The target is the flavodoxin-like domain of the bifunctional cytochrome P450/NADPH--P450 reductase from Fusarium oxysporum: MAIFYGSNSGTCEALANRLASDAPSHGFSATTVGPLDQAKQNLPEDRPVVIVTASYEGQPPSNAAHFIKWMEDLDGNDMEKVSYAVFACGHHDWVETFHRIPKLVDSTLEKRGGTRLVPMGSADAATSDMFSDFEAWEDIVL

The starting design is a 66-residue minibinder: SRFRMRLVFLPDGSRFYHWIAEQNGRDILHVYFFPAGESSSQFFFVVPADEVRSVADIVRLVEARR

In silico complex, binder last:
């Protein structure tokens, strides 16, 4: 399993590392964690990809901006060998911008032929239950 | 254990996340520290969860490593 996080606040980094810490007891022996920009033009095709990311006023996190730009340039079935899952963390704001970046990643990978392993998980950092929402989604992914 | 995943703020505006994960049948507490205003962790550590009894113990461990 390869885990990539996009975060300005550190929340998605912490959640990604939590998922990595839980993965071995569920049979994932080669789990990696890194910032989402490291996956630009380099999404693994040989293992599940998990993306934990957020929007900040409808814009990508600073460590995901290059990856998002690359996603917008994809064509055809460029992602046909990629299996993925996305978790959206973030803060509630205007409806049109809520989780825009995680939604863009999730829909673009599917549009480009990627296999969605589970429905996108989501949380709102404005609520006290973001960690509970992640735990419930993690149980589905693992 | 009572150490569900949580975010704890320190008086200077720094913060840490902590959670428990099982490793080889033993509960391990994970702690990730972020300086105030920083988006990347500065350091992290793990300890056996049975060596920690409260959040105050975690704060002492974090302060000792700063």
């Amino acid at each position: 399993m390869a885990i990539f996080y996009g975060s300005n606040s550190g929340t998605c980094e912490a959640l990604a590392n939590r998922l990595a810490s839980d993965a071995p007891s569920h049979g994932f022996s080669a789990t990696t964690v890194g910032p989402l920009d490291q996956a630009k033009q380099n999404l693994p095709e040989d293992r599940p990809v998990v993306i934990v990311t957020a929007s900040y006023e409808g814009q990508p996190p600073s460590n995901a901006a290059h990856f998002i730009k690359w996603m917008e340039d994809l064509d055809g079935n460029d992602m046909e060998k990629v299996s993925y899952a996305v978790f959206a963390c973030g803060h509630h704001d205007w409806v049109e911008t809520f989780h825009r970046i995680p939604k863009l990643v999730d829909s673009t990978l599917e549009k480009r032929g990627g296999t969605r392993l589970v429905p996108m998980g989501s949380a709102d950092a404005a609520t006290s239950d973001m960690f509970s929402d992640f735990e419930a989604w993690e149980d589905i992914v693992l | 254990s009572r150490f569900r995943m949580r975010l704890v703020f320190l008086p200077d505006g720094s913060r840490f996340y902590h959670w428990i994960a099982e490793q080889n049948g033993r509960d391990i507490l994970h702690v990730y520290f972020f300086p105030a205003g920083e988006s990347s962790s500065q350091f992290f550590f793990v300890v056996p969860a049975d060596e920690v009894r409260s959040v105050a113990d975690i704060v002492r461990l974090v302060e000792a490593r700063r």

The site is mostly helical. Target residues T11, E13, A14, L15, N17, R18 and S21 run along a helix, with the loop from S7 to G10 leading into it and F131 on a helix nearby. The binder lays its strands across this surface and reaches the edges with loops. Every structure and outcome here is a computed view of the interface, not a laboratory measurement.

## Step 1: W19Q

According to the prediction, W19Q makes the binder far worse at holding the target. W19, on binder strand 2, lies against target N17 and R18 and hydrogen-bonds to target S21. With glutamine, the binder cannot be placed reliably. Glutamine can still hydrogen-bond, so what it lacks is probably the broad indole surface.

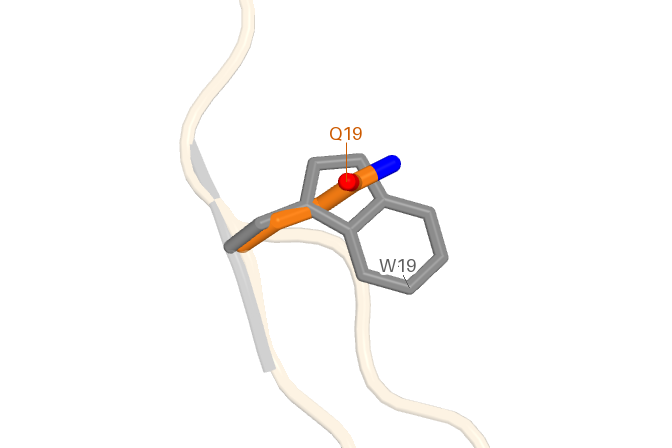
W19Q with the old binder laid onto the new pose, the old side chain gray and the new one orange; target residues, blue in close-ups, are too distant to be drawn. These views use one predicted model apiece and draw its polar contacts as dashes; the text counts only contacts that most of the models share.

## Step 2: Y32S

What Y32S does, basically, is reduce predicted binding. On binder strand 3, the tyrosine both rests against target N17 and hydrogen-bonds to it, whereas the serine variant has no dependable pose. Serine keeps a hydroxyl but is presumably too short to reach the helix.

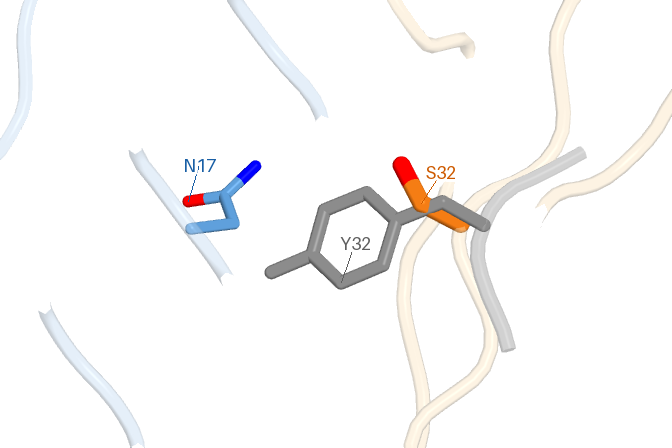
Y32S beside target N17.

## Step 3: M5I

Introduced into this binder, M5I is a large setback for modelled binding. M5 extends from a binder loop into a patch formed by target A14, L15, R18 and F131. The isoleucine complex is too uncertain to read, but the patch may need a long, flexible side chain without a branch near the backbone.

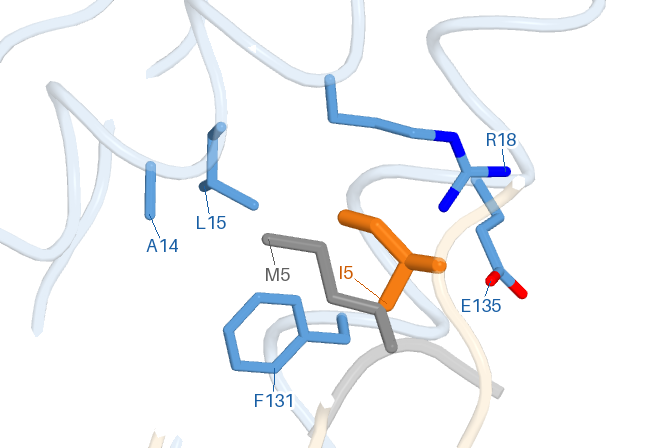
M5I with target A14, L15, R18, F131 and E135.

## Step 4: Y17F+Y32M

The prediction is that Y17F+Y32M makes the binder far better at holding the target, and it replaces the start as the running best. On strand 2, binder F17 keeps the ring's contacts with target G10, T11, A14 and F131, giving up the hydrogen bond to T11. Binder M32 loses the hydrogen bond to target N17 but now lies along E13, A14 and N17. Binder F44 also comes against target N17.

Both swaps remove a hydroxyl, so the surface around target A14 may prefer nonpolar cover to polar groups that must shed water. Neither swap is tested alone, so the credit belongs to the pair.

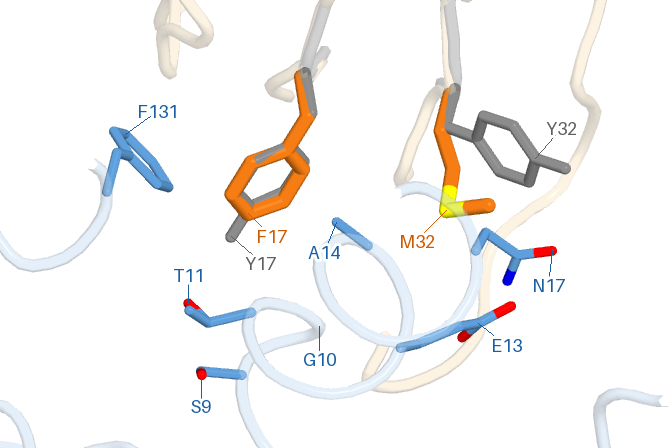
Y17F+Y32M with target S9, G10, T11, E13, A14, N17 and F131.

## Step 5: M32L

M32L reduces computed binding. Leucine still meets target E13 and A14, but neither it nor binder F44 touches target N17, and binder L7 leaves target F131. New contacts from binder R2 to target H26 and D139, and from binder F3 to target R18, do not compensate. Being hydrophobic seems insufficient here, and methionine's reach probably matters.

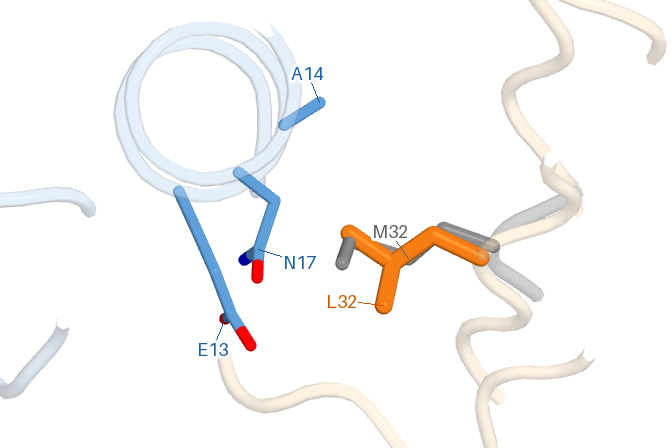
M32L with target E13, A14 and N17.

## Step 6: M5I+M32N

Introduced into the running best, M5I+M32N is a large setback for predicted binding. It removes both binder methionines flanking target A14, and no trustworthy pose remains. M5I was already very damaging in the starting design, so we cannot tell what the shorter, polar asparagine adds to the loss.

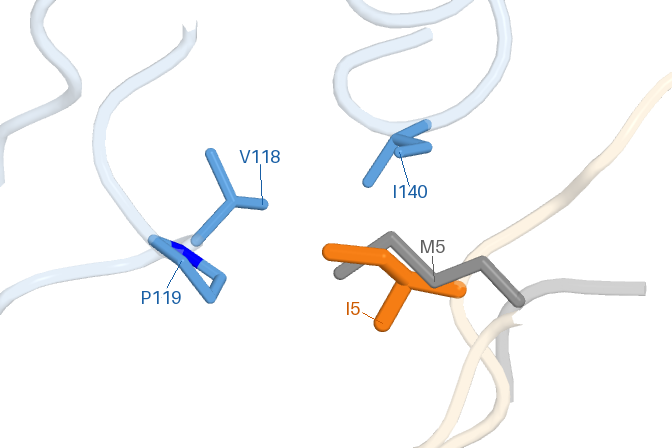
M5I with the old binder laid onto the new pose, showing target V118, P119 and I140.

## Step 7: R6Y

As modelled, R6Y makes the binder slightly better at holding the target, and it is carried forward. Either side chain at this strand 1 position only grazes target F131, so direct contact does not explain the gain. The effect may come through the binder's N-terminus, where S1 and the F3 backbone now hydrogen-bond to target R18, and S1 makes a backbone hydrogen bond with target D139.

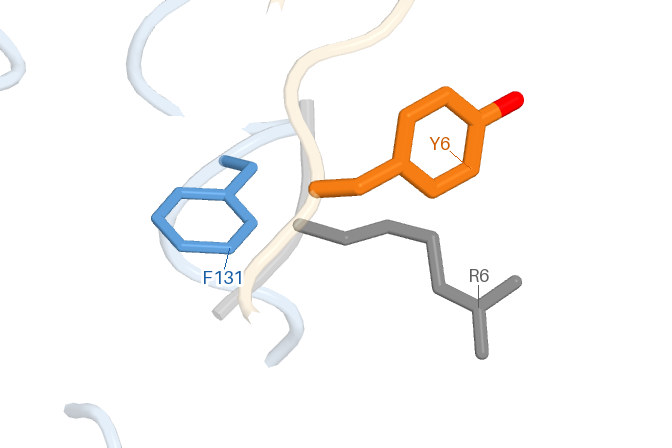
R6Y near target F131.

## Step 8: S39E

What S39E does is leave predicted binding about where it was, so the swap is not kept. This binder loop position stays against target N8, and glutamate adds a hydrogen bond to target S62. Meanwhile binder R4 loses its salt bridges to target D129 and E135 and its hydrogen bond to S132, and merely leans on E135. The gain and losses may cancel, or none may matter much.

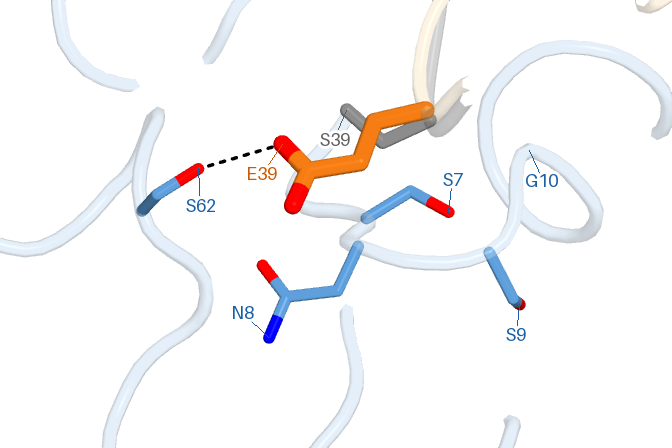
S39E with target S7, N8, S9, G10 and S62.

## Step 9: F3W

In this binder, F3W is a major setback for computed binding. Binder F3 contributes a backbone hydrogen bond to target R18. Tryptophan at this loop position spreads over target R18, F131, F134, E135 and E138 and hydrogen-bonds to D22 and E138.

Its neighbours, however, change partners. Binder S1 leaves target R18 and D139 for E135, while binder R4 loses its salt bridge to target D129 and gains a backbone hydrogen bond to target R18. Accommodating the larger ring may cost more than the added contacts return.

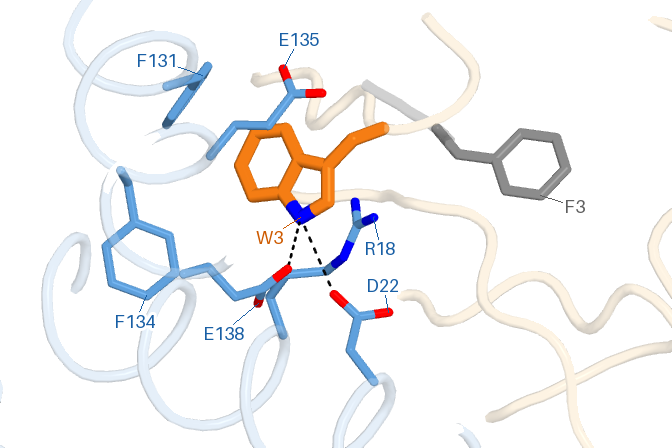
F3W among target R18, D22, F131, F134, E135 and E138.

## Step 10: F3R+F44K

According to the prediction, F3R+F44K makes the binder worse at holding the target. Binder R3 keeps the backbone hydrogen bond to target R18, and K44, on binder strand 4, replaces packing against target N17 with a hydrogen bond. Binder S1 loses its links to target R18 and D139, as does binder R4 with target S132. A loosened N-terminus is a plausible cause, though this step alone cannot separate the swaps.

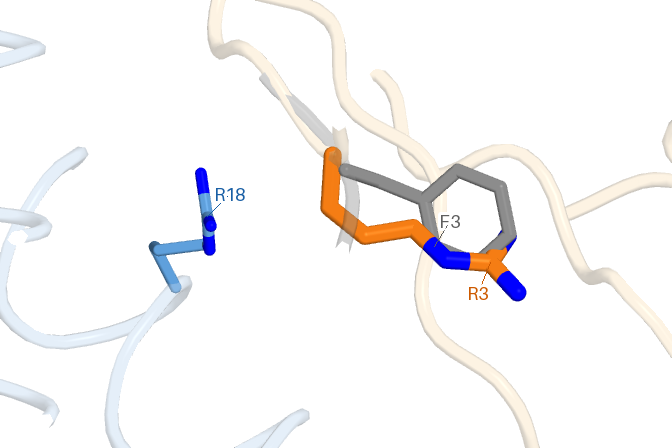
F3R beside target R18.

## Step 11: F44K

On its own, F44K gives predicted binding a slight boost and joins the running best. Lysine hydrogen-bonds to target N17 where phenylalanine only rested against it, which may suit that polar amide better, although binder Q23 loses a hydrogen bond to the backbone of target S21. This points to F3R as the liability in the previous pair.

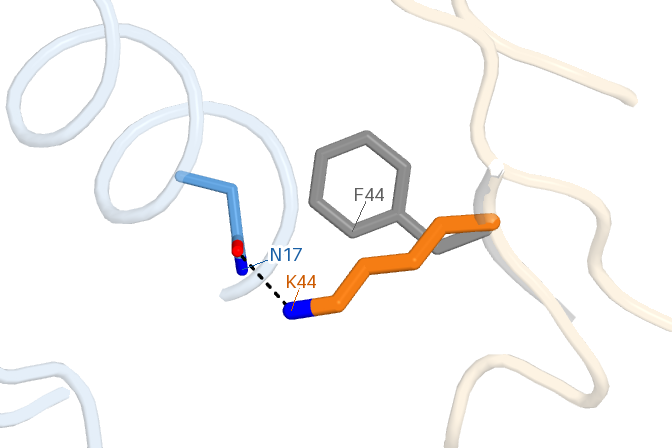
F44K beside target N17.

## Step 12: S40Y

Introduced into the running best, S40Y is a setback for modelled binding. The serine, in a binder loop, hardly reaches target E13. Tyrosine extends to target Y5 and N63 and hydrogen-bonds to the latter, while binder S39 gains a hydrogen bond to the backbone of target N8. Binder R4 does lose its salt bridge to target D129, but the contacts do not clearly explain the decline.

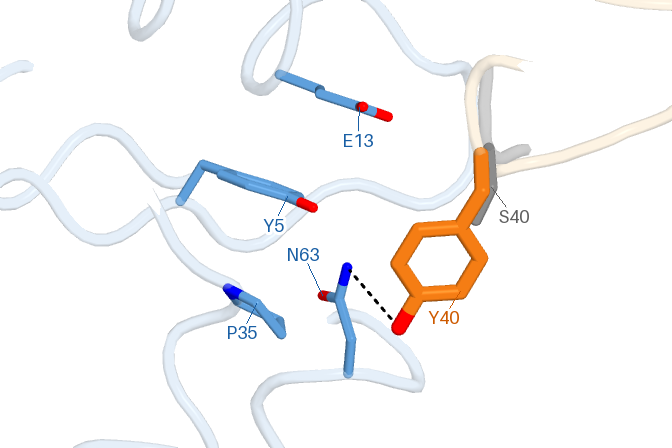
S40Y with target Y5, E13, P35 and N63.

## Step 13: S39E

Now alongside binder K44, S39E is predicted to make the binder no better or worse at holding the target, and serine stays. Glutamate again keeps the contact with target N8 and hydrogen-bonds to target S62, this time without losses elsewhere. That bond therefore seems worth little, perhaps because water satisfies both groups equally well.

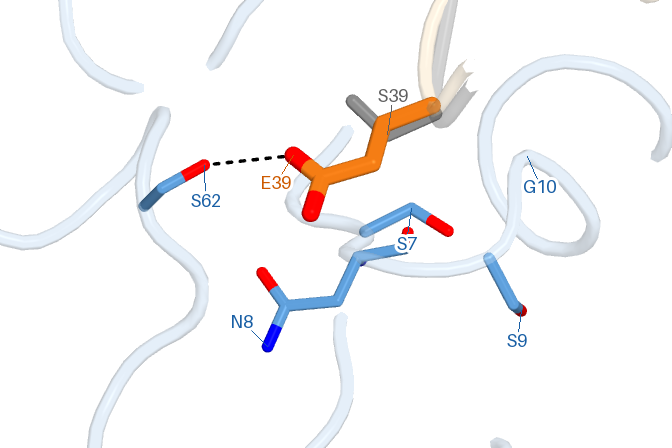
S39E near target S7, N8, S9, G10 and S62.

## Step 14: M5I

What M5I does in this background is sharply reduce predicted binding. Isoleucine retains target A14, L15 and F131 and the backbone hydrogen bond to E135, but no longer reaches R18. Binder S1 loses target R18 and D139, and binder R4 loses target D129, while binder R2 gains a salt bridge to target D139. As in step 3, methionine's length and unbranched shape appear to matter, perhaps by seating the whole N-terminal loop.

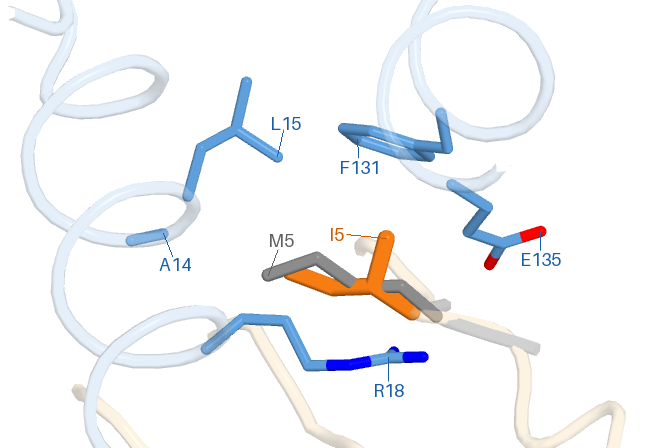
M5I among target A14, L15, R18, F131 and E135.

## The overall best

The best design carries R6Y+Y17F+Y32M+F44K and is predicted to bind far better than the start, with a confidently modelled interface: SRFRMYLVFLPDGSRFFHWIAEQNGRDILHVMFFPAGESSSQFKFVVPADEVRSVADIVRLVEARR

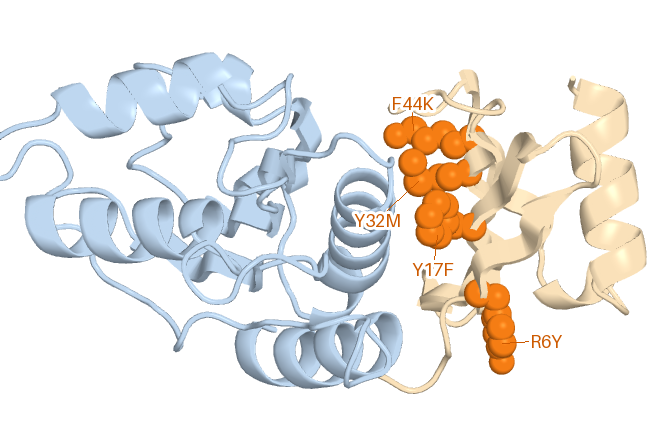
The whole final complex, target pale blue and binder pale orange, with the side chains that differ from the start as orange spheres.

## What this target wants

The predictions favor nonpolar cover around target A14: methionine at binder position 5, and phenylalanine at 17 paired with methionine at 32. Beside these, they favor binder W19, whose broad ring spans target N17 and R18. Smaller gains come from lysine at binder position 44, a polar partner for target N17, and tyrosine at 6, probably acting indirectly.

In the binder, they disfavor isoleucine at 5, glutamine at 19, serine or leucine at 32, and tyrosine at 40. They also favor keeping binder F3 over tryptophan or, apparently, arginine, and preserving the N-terminal loop's links to target R18 and D139. Extra contacts at the edge of the site are a poor guide to predicted affinity, which seems to depend more on how well the central side chains fit the target helix.